User: The target is large ribosomal subunit protein bL21, from bacteria: MSYAIIKTGGKQYRVRQGDRLRVEKLAGDVGAEISLDSVLALGGGADLKLGDGLGLVTAKILAHGRGRKIRIWKSKRRKGYEKRQGHRQSYTEIQITALPA

The starting antibody Fv is: VH: EVQLVQSGAEVKKPGESLKISCKGSGYTDDFFFIGWVRQMPGKGLEWMGIIDPYAGATRYSPSFQGQVTISADKSISTAYLQWSSLKASDTAMYYCARLDLDKGILYFWGQGTLVTVSS VL: DIVMTQSPDSLAVSLGERATINCKSSQSVYSSSSGKNLLAWYQQKPGQPPKLLIYWGSTLESGVPDRFSGSGSGTDFTLTISSLQAEDVAVYYCQQLSGHLFTFGQGTKVEIK

How does it sit?

Model: All structures and binding effects here come from computation rather than experiment. Numbering is sequential along each chain.

The Fv lies across the target's strands. Heavy-chain Phe31, Phe33, Ile50 and Leu101 cover a hydrophobic patch of target Ile5, Leu40, Leu48 and Leu50. Heavy-chain Asp52 and Asp102 form salt bridges with target Arg14 and Lys7, respectively, while light-chain serines hydrogen-bond to the target's own Asp52 in a loop. This design is the reference until something improves on it.

User: What does heavy-chain D52E/D102Y do?

Model: Besides their salt bridges, Asp52 hydrogen-bonds to target Tyr3 and Asp102 touches target Gln12. The variant is a poorer predicted binder. Glu52 only grazes its partners, and Tyr102 rests against target Lys7 and Leu40. Losing both bridges probably hurts.

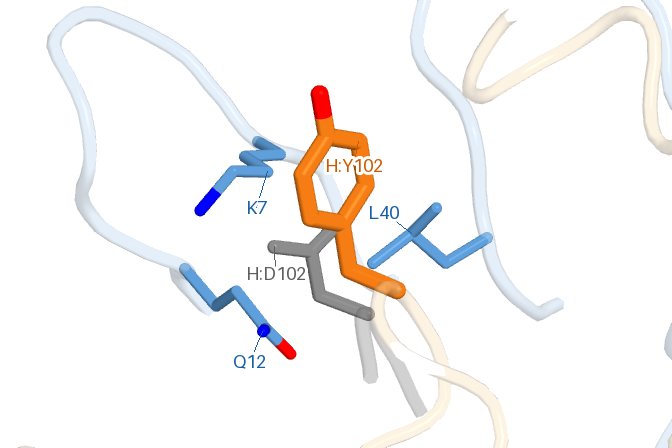
Heavy-chain D102Y near target Lys7, Gln12 and Leu40, with the old side chain gray, the new orange and the target blue. Throughout, dashed lines are the polar contacts of just the one model drawn; only those that persist from model to model count as bonds in the text.

User: And heavy-chain R59M with light-chain S32R?

Model: Arg59 grazes target Leu48 and Leu50; Ser32 hydrogen-bonds to target Asp52. Predicted affinity is about the same. Met59 meets target Leu50, while Arg32 trades a side-chain hydrogen bond for packing.

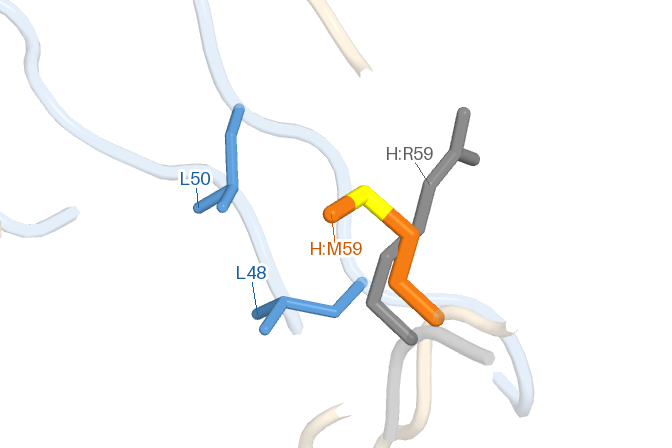
Heavy-chain R59M beside target Leu48 and Leu50.

User: Heavy-chain F31P/F32M/T58D?

Model: Phe31 touches target Ile5 and Gln12, Phe32 brushes target Arg14, and Thr58 pairs backbones with target Ala46 and Leu48. This is a comparable predicted binder. Pro31 keeps both contacts, Met32 makes no steady one, and Asp58 retains the Leu48 bond, suggesting tolerant positions.

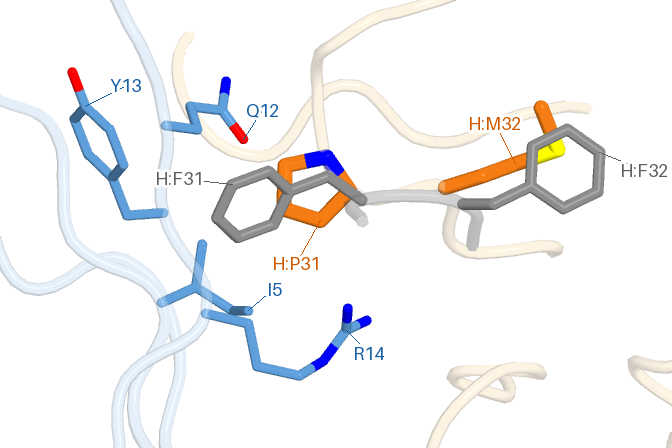
Heavy-chain F31P/F32M near target Ile5, Gln12 and Arg14.

User: Heavy-chain L101F/D102P with light-chain S31L?

Model: Leu101 covers target Leu40 and Leu50, Asp102 pairs with target Lys7, and Ser31 bonds to target Asp52. Predicted affinity is far lower. No reliable pose emerges, though removing two polar partners may contribute.

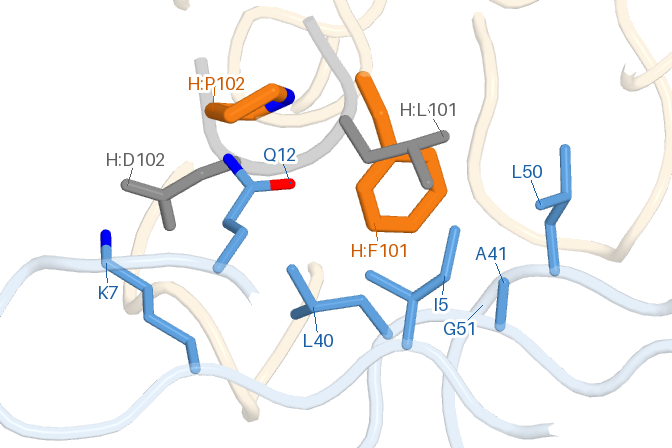
Heavy-chain L101F/D102P near target Lys7, Leu40 and Leu50.

User: What about heavy-chain F33L/I50W/D52A?

Model: Phe33 and Ile50 share target Leu48, while Asp52 holds target Tyr3 and Arg14. This is a far poorer predicted binder, with no dependable placement. Lost charge pairing and altered packing could both matter.

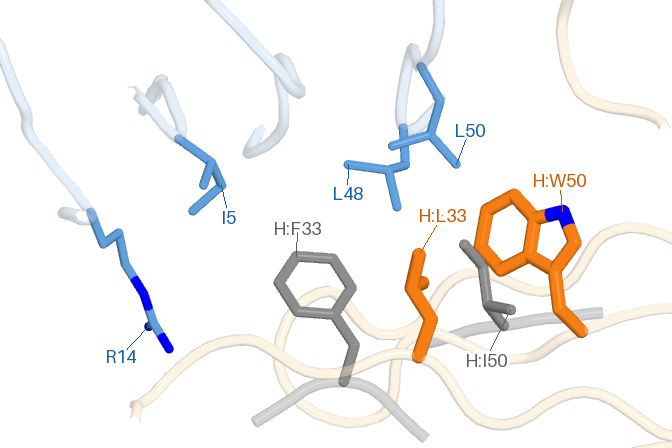
Heavy-chain F33L/I50W near target Ile5, Leu48 and Leu50.

User: Light-chain S32N/S33I?

Model: Both serines hydrogen-bond to target Asp52, and Ser33 also to target Ser38 and Val39. Predicted affinity holds steady. Asn32 keeps a backbone bond, and Ile33 lies against target Ser38 and Leu40, perhaps offsetting the lost bonds.

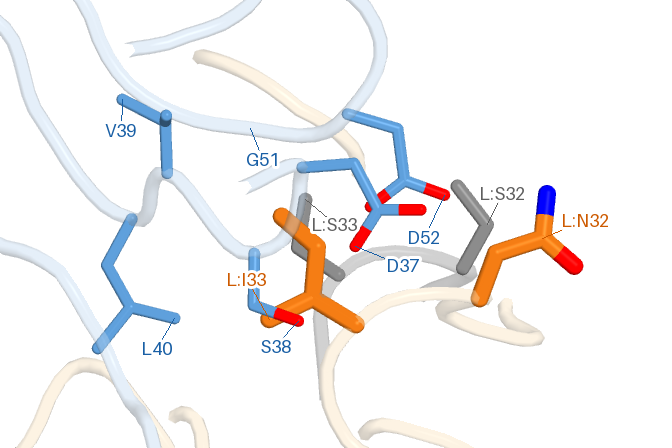
Light-chain S32N/S33I beside target Ser38, Leu40 and Asp52.

User: Heavy-chain D30S with light-chain S98R/H100I?

Model: Asp30's backbone bonds to target Arg14, Ser98 has no steady partner, and His100 touches target Leu50 and Gly51, bonding to the former's backbone. Predicted affinity is lower. Ser30 keeps its bond and Arg98 gains a salt bridge to target Asp52, but Ile100 scarcely reaches Leu50, possibly the deciding loss.

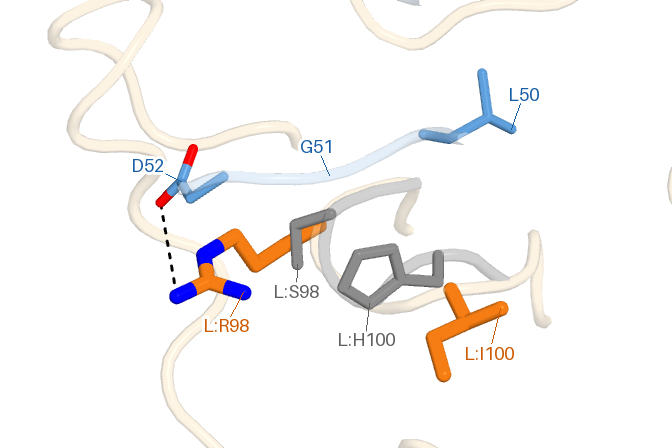
Light-chain S98R/H100I near target Leu50, Gly51 and Asp52.

User: Heavy-chain I50F/D52G/D100N?

Model: Ile50 contacts target Leu48 and Leu50, Asp52 holds target Tyr3 and Arg14, and Asp100 bonds to target Gln12. The variant is a poorer predicted binder. Phe50 keeps only Leu50, while Gly52 and Asn100 lose those polar contacts, a likely cost.

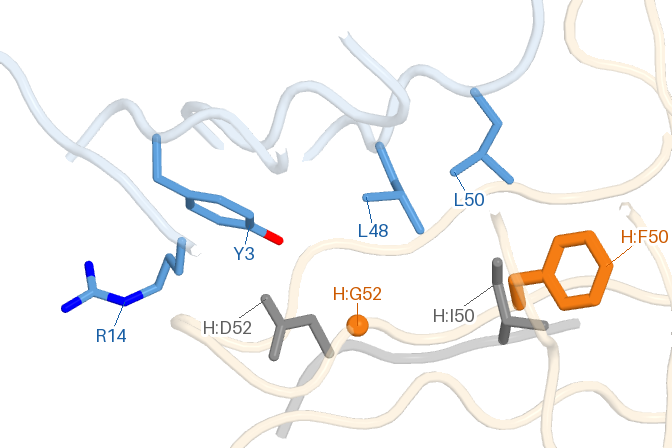
Heavy-chain I50F/D52G near target Tyr3, Arg14, Leu48 and Leu50.

User: How does heavy-chain I50K/Y54R fare?

Model: Ile50 sits on those two leucines, and Tyr54 on target Arg14. Predicted affinity is essentially unchanged. Both replacements preserve this packing, plausibly through their long carbon chains, and Lys50 bonds to target Leu48's backbone. Some hydrogen bonds elsewhere disappear.

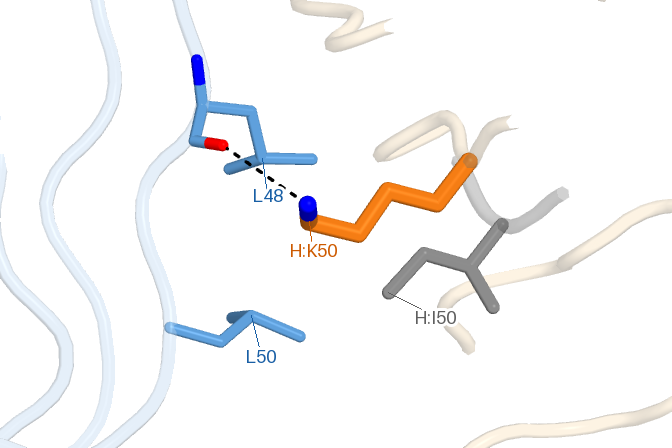
Heavy-chain I50K beside target Leu48 and Leu50.

User: Heavy-chain F31H/A55W?

Model: Phe31 touches target Ile5 and Gln12; Ala55 just reaches target Tyr3. The result is a similar predicted binder. His31 loses Ile5 but bonds to Gln12's backbone, and Trp55 spreads over target Tyr3, Arg14 and Arg16. The added contact brings no evident net benefit.

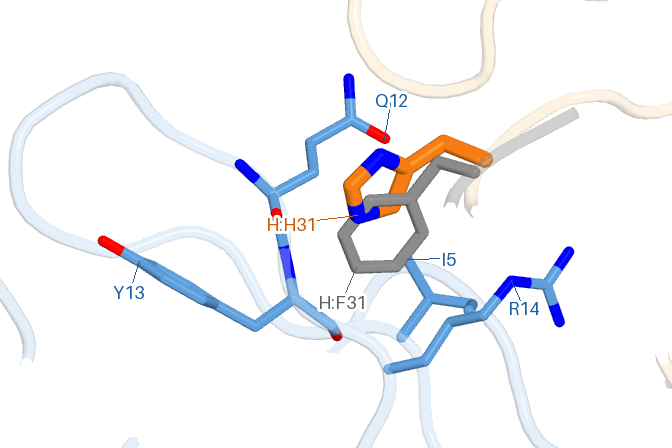
Heavy-chain F31H near target Ile5 and Gln12.

User: Heavy-chain F31D/D52R/Y54F?

Model: Phe31 covers target Ile5, while Asp52 and Tyr54 engage target Arg14. Predicted affinity is much lower, and the pose is uncertain. Arg52 may repel the arginine that aspartate attracts.

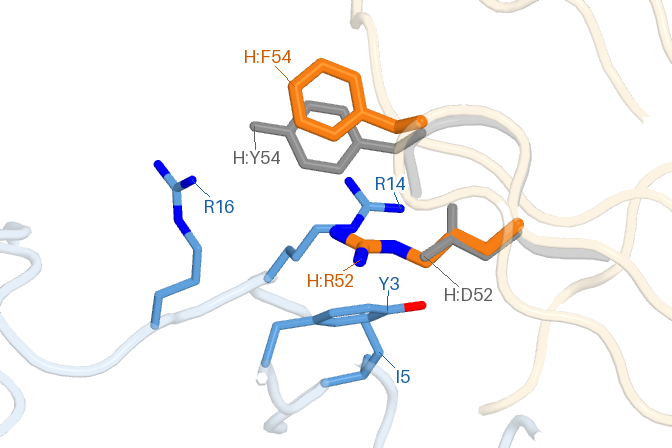
Heavy-chain D52R/Y54F, overlaid on the reference pose, near target Tyr3 and Arg14.

User: Heavy-chain D52A with light-chain S34A?

Model: Asp52 holds target Tyr3 and Arg14, whereas Ser34 merely brushes target Lys7 and Leu40. This is a far poorer predicted binder, lacking a trustworthy pose. Since the serine touches so little, the missing carboxylate is the likelier cause.

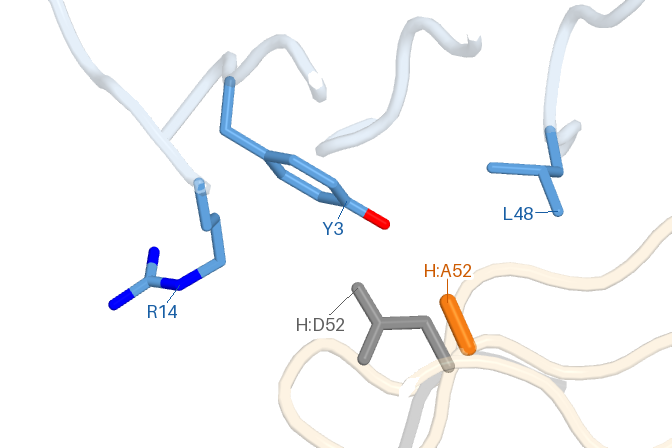
Heavy-chain D52A near target Tyr3, Arg14 and Leu48.

User: Heavy-chain D52L/D102S?

Model: These aspartates pair with target Arg14 and Lys7. Predicted affinity is far lower. Leu52 still touches target Tyr3 and Ser102 hydrogen-bonds to Lys7, but neutral contacts apparently cannot replace the salt bridges.

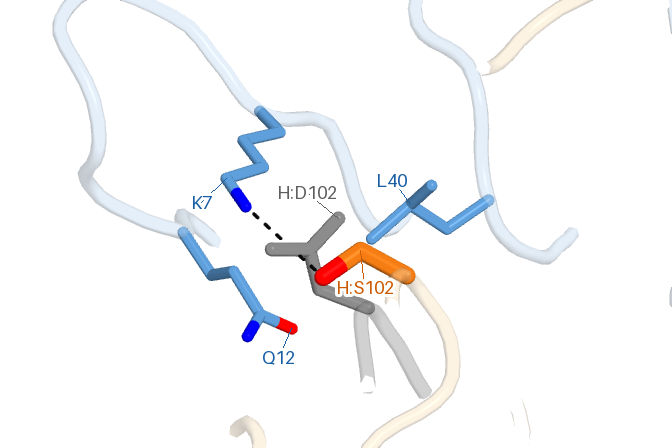
Heavy-chain D102S near target Lys7, Gln12 and Leu40.

User: Heavy-chain Y54E with light-chain S32K?

Model: Tyr54 leans on target Arg14, and Ser32 bonds to target Asp52. The variant is a better predicted binder and becomes the reference. Glu54 and Lys32 pack against those same partners. Each now carries the complementary charge, which may help, although neither forms a salt bridge.

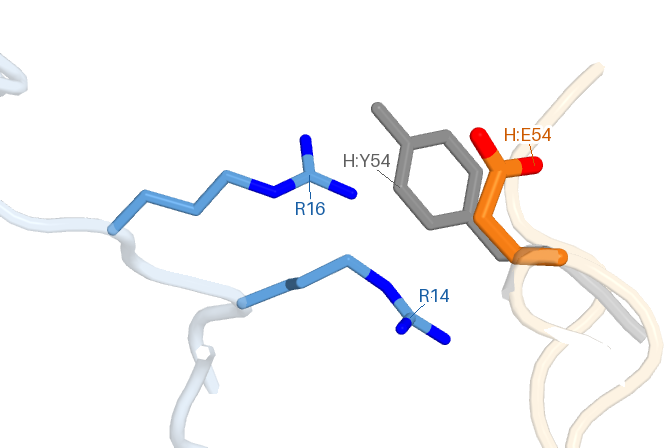
Heavy-chain Y54E beside target Arg14 and Arg16.

User: Heavy-chain F31M with light-chain L97F?

Model: In this reference, neither residue touches the target steadily. Predicted affinity is higher, so both replacements carry forward. Met31 fits against target Ile5, Gln12, Tyr13 and Arg14, and Phe97 reaches target Leu50. The flexible chain and larger ring probably fill gaps, though their contributions cannot be separated.

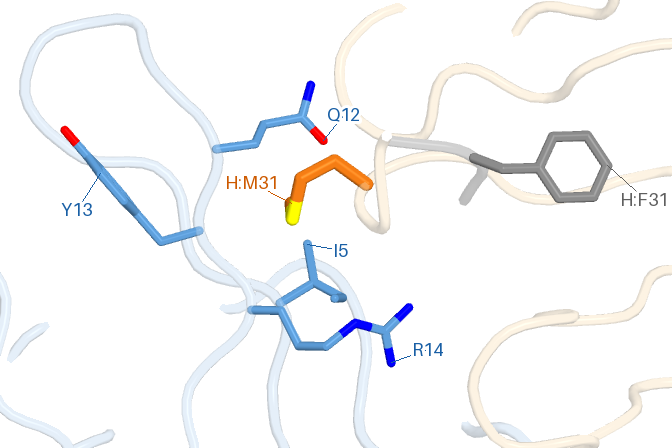
Heavy-chain F31M near target Ile5, Gln12, Tyr13 and Arg14, with the old binder overlaid on the new pose.

User: Heavy-chain E54Y/L101P with light-chain G99I?

Model: Glu54 touches target Arg14, Leu101 now covers target Ile5 and Leu40, and Gly99 pairs backbones with target Gly51. This is a poorer predicted binder. Tyr54 keeps its contact without the charge, Pro101 loses Ile5, and Ile99 exchanges the backbone bond for contact with target Asp52. Any of these could be responsible.

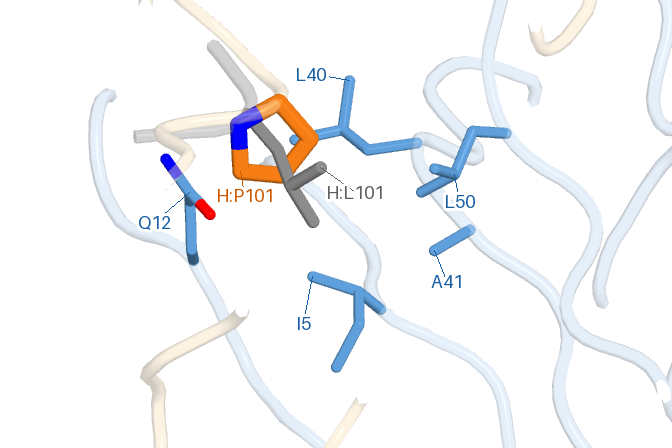
Heavy-chain L101P near target Ile5 and Leu40.

User: Heavy-chain G104M with light-chain S33L/H100Q?

Model: Gly104 has no steady partner, Ser33 bonds to target Ser38, Val39 and Asp52, and His100 touches target Leu50. Predicted affinity is higher, making this the reference. Met104 meets target Leu50; Leu33 covers target Ser38, Leu40, Gly51 and Asp52; Gln100 touches target Lys49 and bonds to Leu50's backbone. Together they likely bury the hydrophobic patch more fully.

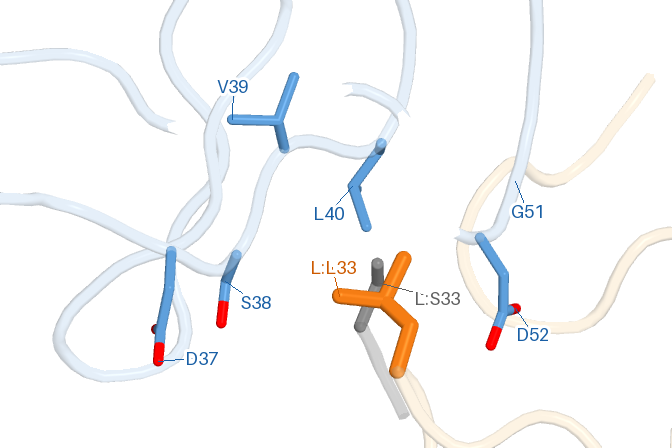
Light-chain S33L beside target Ser38, Leu40, Gly51 and Asp52.

User: Heavy-chain D30T/F33L with light-chain S34Y?

Model: Asp30 now forms a salt bridge with target Arg14, Phe33 covers target Ile5 and Leu48, and Ser34 has no steady contact. Predicted affinity is about level, so the reference stays. Thr30 keeps only a backbone bond, while Leu33 and Tyr34 skim the target. The contacts do not explain why these losses are tolerated.

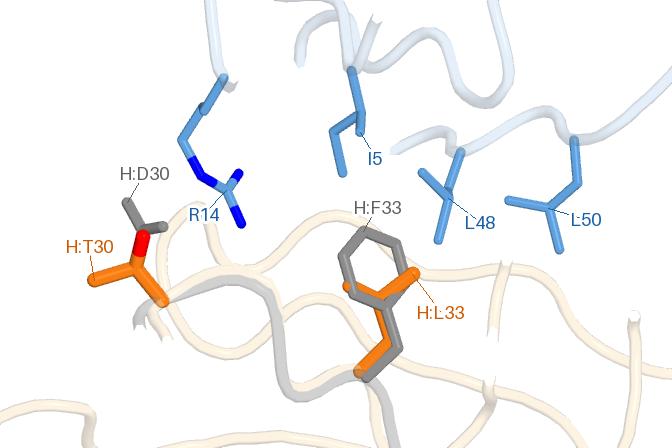
Heavy-chain D30T/F33L near target Ile5, Arg14 and Leu48.

User: Which design is best overall?

Model: It carries heavy-chain F31M/Y54E/G104M and light-chain S32K/S33L/L97F/H100Q: VH: EVQLVQSGAEVKKPGESLKISCKGSGYTDDMFFIGWVRQMPGKGLEWMGIIDPEAGATRYSPSFQGQVTISADKSISTAYLQWSSLKASDTAMYYCARLDLDKMILYFWGQGTLVTVSS VL: DIVMTQSPDSLAVSLGERATINCKSSQSVYSKLSGKNLLAWYQQKPGQPPKLLIYWGSTLESGVPDRFSGSGSGTDFTLTISSLQAEDVAVYYCQQFSGQLFTFGQGTKVEIK

It is a far better predicted binder than the start, with a confidently modelled interface.

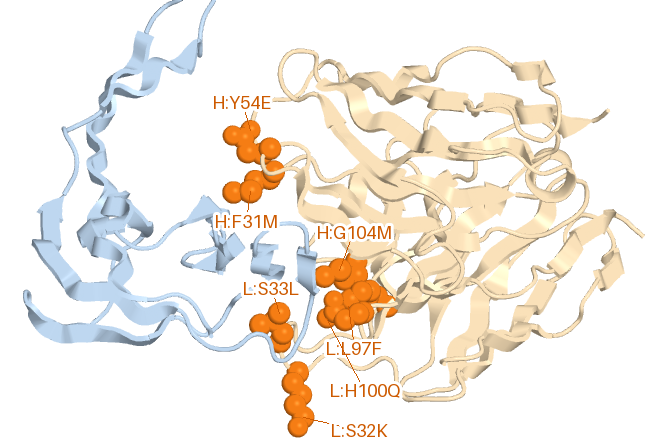
The final complex, with the target pale blue, the binder pale orange and changed side chains as orange spheres.

User: What does this target want from a binder?

Model: The predictions favor hydrophobic coverage bordered by matching charges. The clearest preference is aspartate at heavy-chain 52, facing target Tyr3 and Arg14. Every variant replacing it fares worse, even with glutamate, though always alongside other replacements. Heavy-chain Asp102, facing target Lys7, also appears worth keeping. Heavy-chain Glu54 and light-chain Lys32 are favored as a pair, beside target Arg14 and Asp52.

Target Ile5, Leu40 and Leu50 seem to suit nonpolar side chains: heavy-chain Met31, Leu101 and Met104, and light-chain Leu33 and Phe97. The target's backbone takes hydrogen bonds from heavy-chain Thr58's backbone and light-chain Gln100's polar side chain.

The predictions disfavor variants that remove those two aspartates, put proline at heavy-chain 101 or 102, or put isoleucine at light-chain 99 or 100. Extra contact alone does not ensure higher predicted affinity.